# Substitutions in an antibody Fv designed against 6-carboxy-5,6,7,8-tetrahydropterin synthase

The target was a bacterial 6-carboxy-5,6,7,8-tetrahydropterin synthase.

Target sequence: MPWLLKIVDSFGAAHFLRNYRGKCENLHGHNWRVELEVFGDKLDKTGLVLDFKLLKRILKEVLDRLDHRLINEIEPFDKINPSSENIARFIFEEVAGKLPEGVKVHSVTVWESDSACAKYFQE

Starting Fv: VH: EVQLVQSGAEVKKPGASVKVSCKASGYTKTSPYAHWVRQAPGQGLEWIGYIYPYFGTTTYRRKFQGRVTMTADTSTSTVYMELSSLRSEDTAVYYCARPGGNNFPGYLAYWGQGTLVTVSS VL: DVQVTQSPSSLSASVGDRVTITCRSSQSLLNKKGKNALSWYLHKPGKAPQLLIYEASNRASGVPDRFSGSGSGTDFTLTISSLQPEDFATYYCQQYHRKPWTFGQGTKVEIK

Predicted complex (target, then binder):
């Protein structure tokens, strides 16, 4: 039976959505809240799937690439609209590439406001 | 430790196409960008371009624009580079490489073993 | 395009020698974060290139401390303080400041 680990972090950044009709087409900012869930089915010698300090450091490294920036200027968002959906996937795949063997990303949820989020997840 | 394993050597005639694969295995602490670099006999290293595999977005050096296509199969952690309309000057060893660090797809910390492509009549 | 030019194109040296290779860029490689977007690689025939130095002066993991990089802006240097038998190879600088990424022409270090 797998364990699921969850951490929460945030970043502040600006973005706009190209070819979108509405307010989101104009430059605007969010304080994005990010929820990261990872899973594993094995414990190490100390009874951990993964140390939360390590997991938090991995997520922070990814979020630091977006933080205090215009996301549209950051590859690949110079070519892909930085929607909450695409940002969630970007964080998911970047974190997945940094996890140690035996631990996989389950989901990334990004909240653009208190009432709206996008989640990217793996079945 | 990440390993990049490329497909085997190829011999092609002028005008043909070649498709080289690069499979990543193991653990890496870097962005998933994949670069392609080549070296012709007696020449230096030449950057071709890169792909961000999860969105399929690519950037190619201008001289290859129109002849190169990079694709990815994220389910197998494999990227591909296809070069068409081959000429004798395309004879080279083709390397895939992945960046180091968090901030840039630029410096190349991890390299595949190389794939020799020979274009001859 | 940003050109990087190495000097010399080749050199002969003995084990134990200090070796210095220079790389000059046609444009400044200093980015907005104050980092120089310049790397150095070692390349032997039949093997993959090996990253030695990134950001002009940072040694990559596992690279011996006899390798050092210095310089800023347009002028950069790779120094091998005491050449070892395994260091006979071709060395390349690379800029990653502006697309397309470009490499120097290479410096071949040969046994005297």
């Amino acid at each position: 039976m797998p364990w699921l680990l969850k951490i929460v972090d945030s970043f502040g950044a600006a973005h706009f959505l190209r070819n979108y009709r509405g307010k989101c087409e104009n430059l605007h900012g969010h304080n994005w809240r990010v929820e990261l869930e990872v899973f594993g089915d094995k414990l190490d010698k100390t009874g951990l799937v993964l140390d939360f300090k390590l997991l938090k450091r991995i997520l922070k490294e990814v979020l630091d690439r977006l933080d205090h920036r215009l996301i549209n200027e950051i590859e690949p968002f110079d070519k892909i609209n930085p929607s909450s959906e695409n940002i969630a996937r970007f964080i998911f795949e970047e974190v997945a590439g940094k996890l140690p063997e035996g631990v996989k990303v389950h989901s990334v949820t990004v909240w653009e406001s208190d009432s709206a989020c996008a989640k990217y997840f793996q079945e | 430790e990440v390993q990049l394993v490329q497909s085997g050597a190829e011999v092609k005639k002028p005008g043909a196409s070649v498709k080289v694969s690069c499979k990543a295995s193991g653990y890496t602490k870097t962005s998933p960008y994949a670069h392609w670099v080549r070296q012709a006999p007696g020449q230096g290293l030449e950057w071709i371009g890169y792909i961000y595999p999860y969105f399929g977005t690519t950037t190619y050096r201008r001289k290859f624009q129109g002849r190169v296509t990079m694709t990815a199969d994220t389910s197998t952690s494999t990227v591909y580079m296809e070069l068409s309309s081959l000429r004798s000057e395309d004879t080279a060893v083709y390397y895939c490489a992945r960046p180091g660090g968090n901030n840039f797809p630029g410096y190349l910390a991890y390299w595949g073993q190389g794939t020799l492509v020979t274009v001859s009549s | 395009d940003v050109q990087v030019t190495q000097s010399p194109s080749s050199l002969s040296a003995s084990v134990g020698d200090r070796v210095t290779i220079t790389c000059r860029s046609s444009q400044s490689l200093l980015n907005k974060k104050g980092k120089n977007a310049l790397s150095w690689y070692l390349h032997k025939p039949g093997k993959a290139p090996q990253l030695l130095i990134y950001e002009a002066s940072n040694r990559a993991s596992g690279v011996p401390d006899r390798f050092s990089g210095s310089g800023s802006g347009t002028d950069f240097t790779l120094t091998i303080s005491s050449l070892q038998p395994e260091d006979f190879a071709t060395y390349y600088c690379q800029q990653y400041h502006r697309k397309p990424w470009t490499f120097g022409q290479g410096t071949k270090v040969e046994i005297k």

None of these antibodies was made or assayed, and all structures and effects on binding are predictions.

## HC P32N

The first variant replaced P32 of the heavy chain (HC; each chain is numbered sequentially) with asparagine. This CDR-H1 proline had rested against target E94. The substitution was predicted to leave binding essentially unchanged, so the starting Fv remained the working design. HC N32 only grazed E94, which suggested that neither the proline's packing nor its rigidity contributed much.

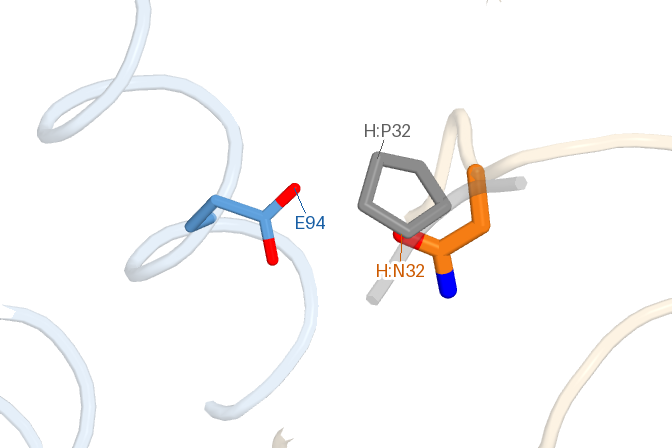
HC P32N beside target E94, with the old side chain in gray, the new one in orange and the target residue in blue. The close-ups each come from a single predicted structure, whose polar contacts are dashed; the description keeps to bonds found in a majority of the models.

## HC Y27N, Y52F and F55M

Three aromatic residues were changed together. In CDR-H1, HC Y27 had lain against target K98, L99 and P100 and hydrogen-bonded to the K98 backbone. In CDR-H2, HC Y52 had contacted target P76 and F90 and hydrogen-bonded to E94, while HC F55 had covered target P76, I80, N86 and R89.

The modelled interaction got weaker, and the variant was set aside. The Fv adopted a different pose, in which HC N27 had no lasting contact, HC F52 met target A13, A14, H68 and R69, and HC M55 met target G12, G29, H30 and H68. Losing two rings and the hydroxyl of HC Y52 may have left the original site poorly anchored, although no single substitution could be blamed.

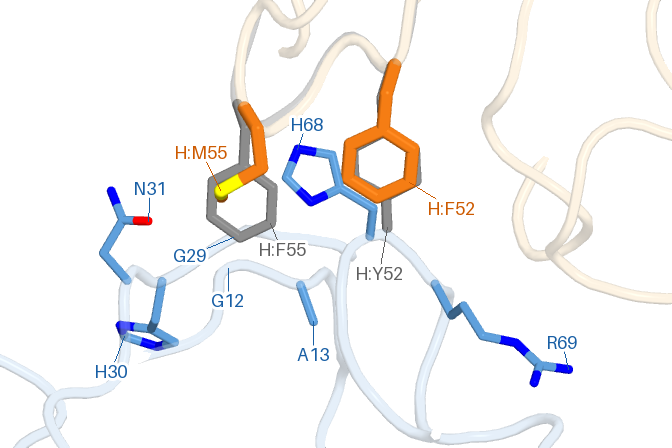
HC F55M and Y52F, with the old binder laid onto the new pose near target G12, A13, G29, H30, H68 and R69.

## HC T30Q

HC T30 in CDR-H1, which had only brushed target G97 and K98, became glutamine. This was predicted to impair binding severely, and threonine was kept. The variant could not be placed reliably on the target, so its contacts were unknown. The light original contacts did not explain so large a loss; possibly the short, branched threonine helped to shape the loop.

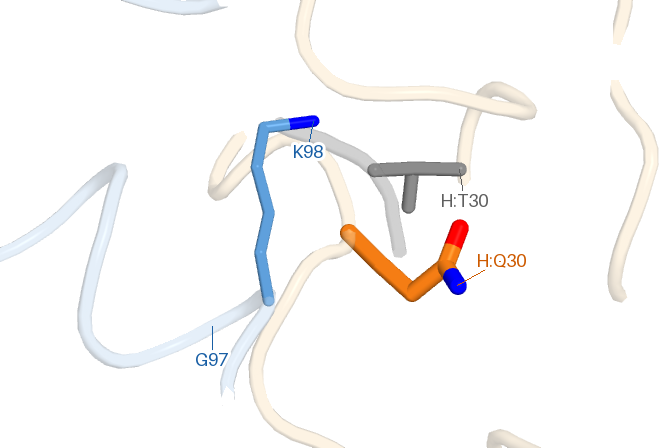
HC T30Q laid onto the earlier design's pose, with target G97 and K98.

## LC K33W

In the light chain (LC), K33 of CDR-L1 had sat close to target R69, bringing two positive charges together. Replacing it with tryptophan was predicted to destabilize the complex greatly, and the substitution was dropped. No dependable binding pose emerged. Removing a like charge can relieve repulsion, but any such benefit was apparently outweighed, perhaps by the bulk or hydrophobicity of the indole ring.

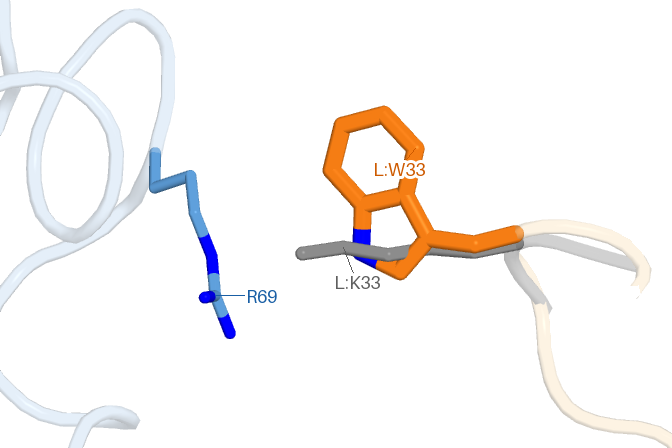
LC K33W laid onto the earlier design's pose, with target R69.

## LC K33L

The same LC lysine near target R69 was next changed to leucine, a smaller hydrophobic residue than tryptophan. The modelled interaction again became far weaker, and the working design kept its lysine. The position of the Fv on the target was once more uncertain. Ring size alone could not account for both results, so this site may favor a flexible, polar side chain.

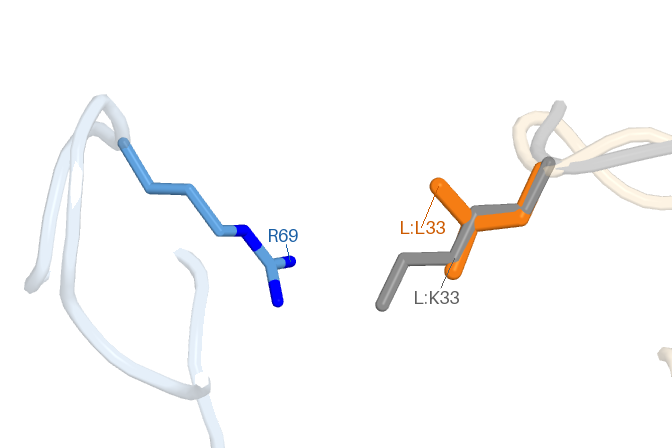
LC K33L superimposed on the earlier design's pose, beside target R69.

## HC P32S, Y54F and N103Y

This variant altered all three HC CDRs. HC P32 had packed against target E94, HC Y54 had leaned on target E93 while its backbone hydrogen-bonded to R89, and HC N103 had just reached target R65. Together the substitutions made no appreciable difference to predicted binding, and none was carried forward.

HC S32 retained only a glancing contact with E94, HC F54 preserved both interactions of the tyrosine, and HC Y103 settled against R65. The hydroxyl at HC position 54 thus appeared dispensable, although gains and losses among the three could have cancelled.

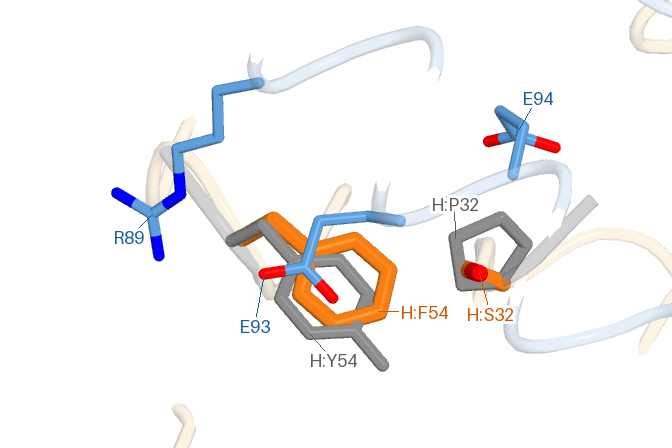
HC Y54F and P32S with target R89, E93 and E94.

## HC T57R

Arginine was introduced at HC T57, a CDR-H2 residue that had fitted against target K79 and I80. A large destabilization of the complex was predicted, leaving the working design as it was. The variant had no trustworthy pose from which to read contacts. A long, positive side chain probably suited this spot poorly, since it could both crowd the surface and repel target K79.

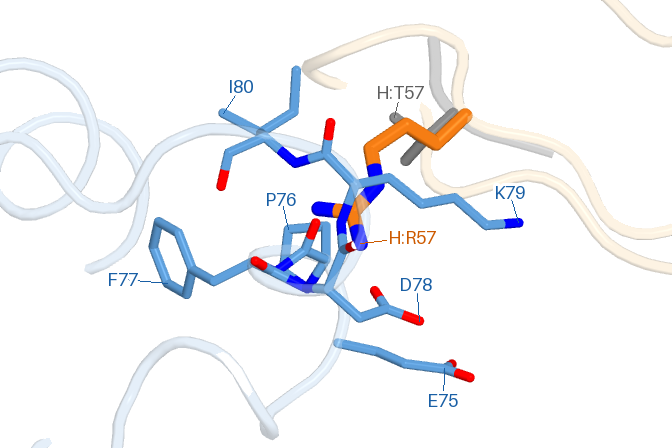
HC T57R laid onto the earlier design's pose, with target residues E75 through I80.

## HC T58E

The neighboring HC T58, whose backbone had hydrogen-bonded to target K79, was changed to glutamate. The modelled interaction was about as strong as before, and the substitution was not adopted. HC E58 made only marginal contact with K79 and formed no salt bridge. An opposite charge nearby seemed to offer little when the side chains did not pair.

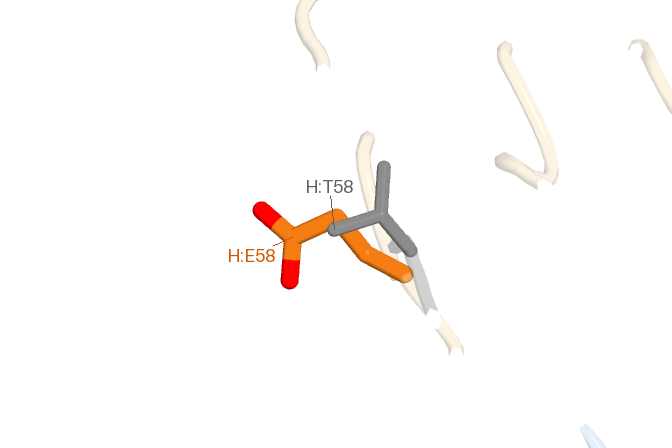
HC T58E, with no target residue close enough to be drawn.

## HC P53R

HC P53 lay between two contacting tyrosines in CDR-H2 but had no persistent target contact of its own. Arginine at this position was predicted to improve binding, and the variant became the working design. HC R53 did not engage the target steadily either. However, HC Y33, which had bonded to the backbone of target E75, gained a hydrogen bond to its side chain. The benefit may have been indirect, with the loss of proline letting neighboring loops settle differently.

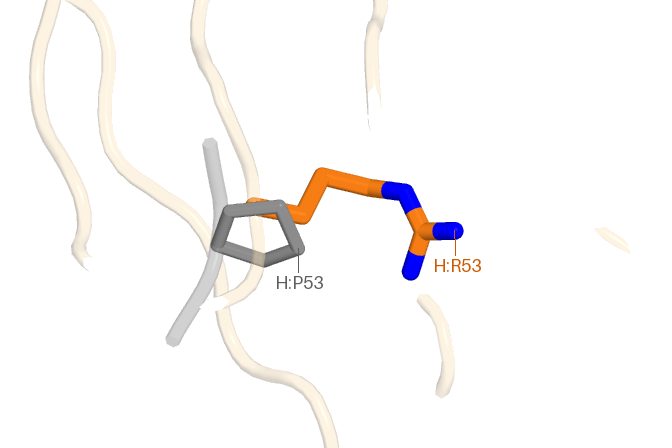
HC P53R, with no target residue near enough to appear.

## HC Y54W

In the new working design, HC Y54 was replaced with tryptophan. The tyrosine had packed against target E93, with a hydrogen bond from its backbone to target R89. The modelled interaction got much weaker, so tyrosine stayed. HC W54 kept both interactions, and the contacts therefore did not explain the loss. Because phenylalanine had been tolerated in an earlier combination, the position may accommodate a single ring more easily than a fused pair.

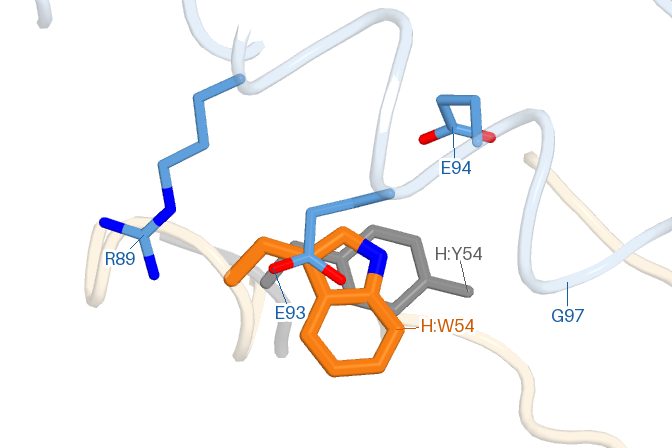
HC Y54W with target R89, E93, E94 and G97.

## HC T58E in the P53R background

Glutamate was tried again at HC T58, which in this working design only skimmed target K79. The predicted stability of the complex hardly changed, and threonine was retained. HC E58 hydrogen-bonded to K79 through its backbone, and HC K29 gained a bond to the backbone of target L99, but HC Y33 lost its bond to target E75. These changes may have offset one another.

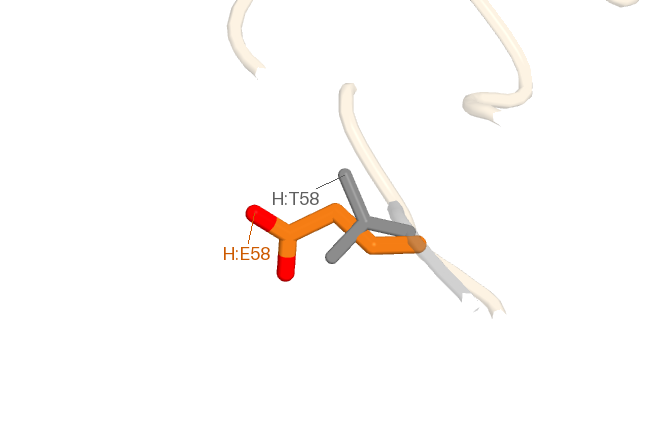
HC T58E in the P53R background, with no target residue within drawing distance.

## HC Y52V

Valine replaced HC Y52, which had rested on target P76 and hydrogen-bonded to E94. The substitution was predicted to impair binding and was discarded. HC V52 had no steady partner, and the Fv shifted on the target. HC Y33 gave up its bond and packing with target E75 and bonded instead to R65 and E94. HC F55 lost contact with target F90, while HC K29 came against target E101.

Valine probably lacked both the reach and the hydroxyl needed to hold the Fv in register. This fitted the altered pose of the earlier variant containing HC Y52F, although that substitution was never isolated.

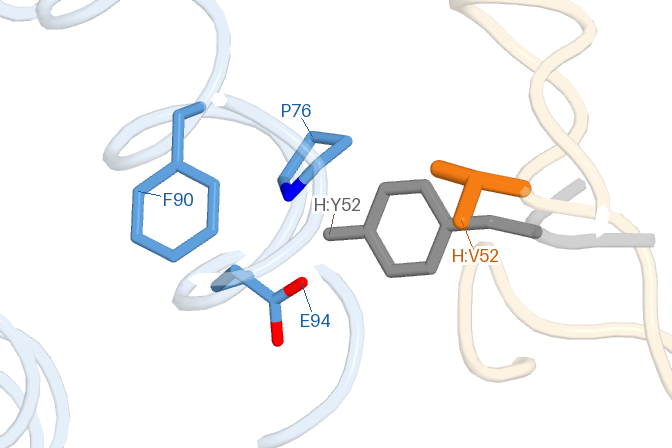
HC Y52V with target P76, F90 and E94.

## HC F104Q

HC F104 in CDR-H3, which had made no sustained contact with the target, was changed to glutamine. The substitution was predicted to stabilize the complex and joined HC P53R in the working design. HC Q104 likewise had no steady target partner, so the contacts offered no explanation. A polar side chain may have suited the loop's conformation or solvent exposure better than a hydrophobic ring.

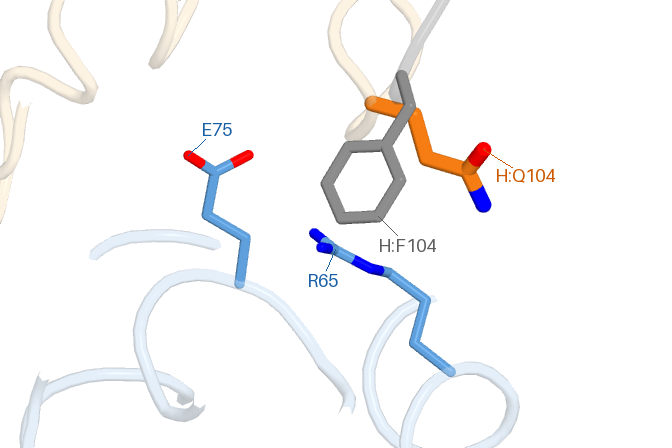
HC F104Q with target R65 and E75.

## HC S31G, T58N and Y107T

This variant combined one substitution in each HC CDR. HC S31 had hydrogen-bonded to target E94 in the starting Fv, but by now it lacked a stable contact, as did HC Y107. HC T58 touched target K79 only lightly.

The modelled interaction got stronger, and all three substitutions were kept. HC N58 formed a backbone hydrogen bond to K79, whereas HC G31 and T107 made no lasting contacts. That bond may have helped, but HC E58 had formed it without a net gain. Changes in loop shape were also plausible, and the improvement could not be assigned to one substitution.

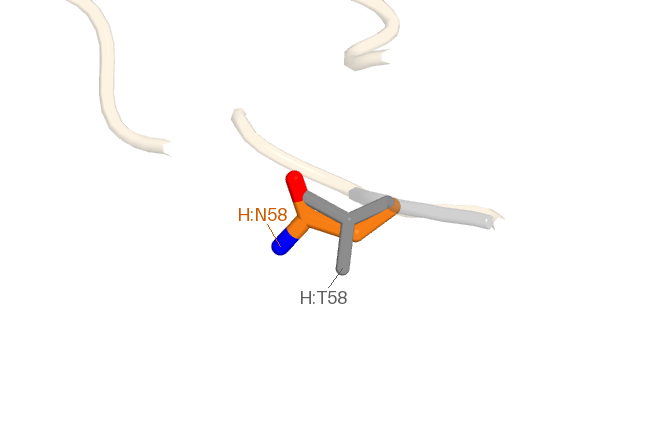
HC T58N, with no target residue close enough to be shown.

## The design with HC S31G, P53R, T58N, F104Q and Y107T

The best design overall carried these five substitutions. It was predicted to bind far better than the starting Fv, and its interface was modelled with confidence.

Final Fv: VH: EVQLVQSGAEVKKPGASVKVSCKASGYTKTGPYAHWVRQAPGQGLEWIGYIYRYFGTNTYRRKFQGRVTMTADTSTSTVYMELSSLRSEDTAVYYCARPGGNNQPGTLAYWGQGTLVTVSS VL: DVQVTQSPSSLSASVGDRVTITCRSSQSLLNKKGKNALSWYLHKPGKAPQLLIYEASNRASGVPDRFSGSGSGTDFTLTISSLQPEDFATYYCQQYHRKPWTFGQGTKVEIK

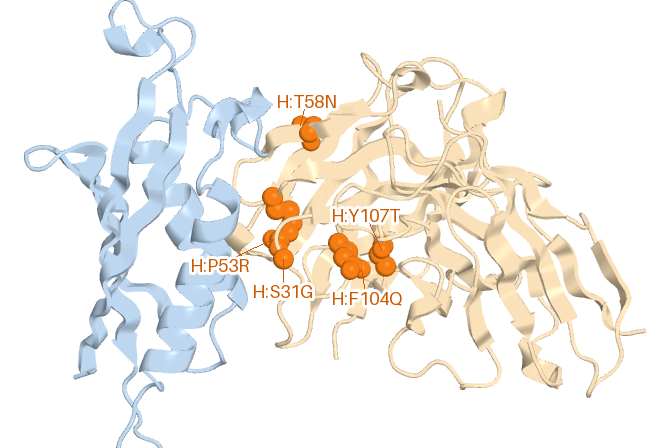
The whole final complex, with the target in pale blue, the binder in pale orange and side chains that differ from the start as orange spheres.

## What the predictions favored

The predictions favored an interface centered on CDR-H2 aromatics. HC Y52 supplied a ring for target P76 and a hydroxyl for E94, and HC F55 covered target P76, I80, N86, R89 and F90. The single ring of HC Y54 lay against target E93 and E94, with its backbone bonded to R89. Around this core, HC Y33 and Y50 hydrogen-bonded to target E75, and the compact HC T57 fitted against target K79 and I80. HC T59 and the HC N58 backbone also bonded to K79, while HC K29 reached the backbone of target A96 and L99.

Predicted gains came from variants that preserved this core and altered residues with little direct contact, most clearly arginine at HC 53 and glutamine at HC 104. The predictions disfavored valine at HC 52, tryptophan at HC 54, arginine at HC 57 and the joint replacement of HC Y27, Y52 and F55. They also favored keeping HC T30 and avoiding hydrophobic replacements for LC K33, even though neither residue made close contact with the target.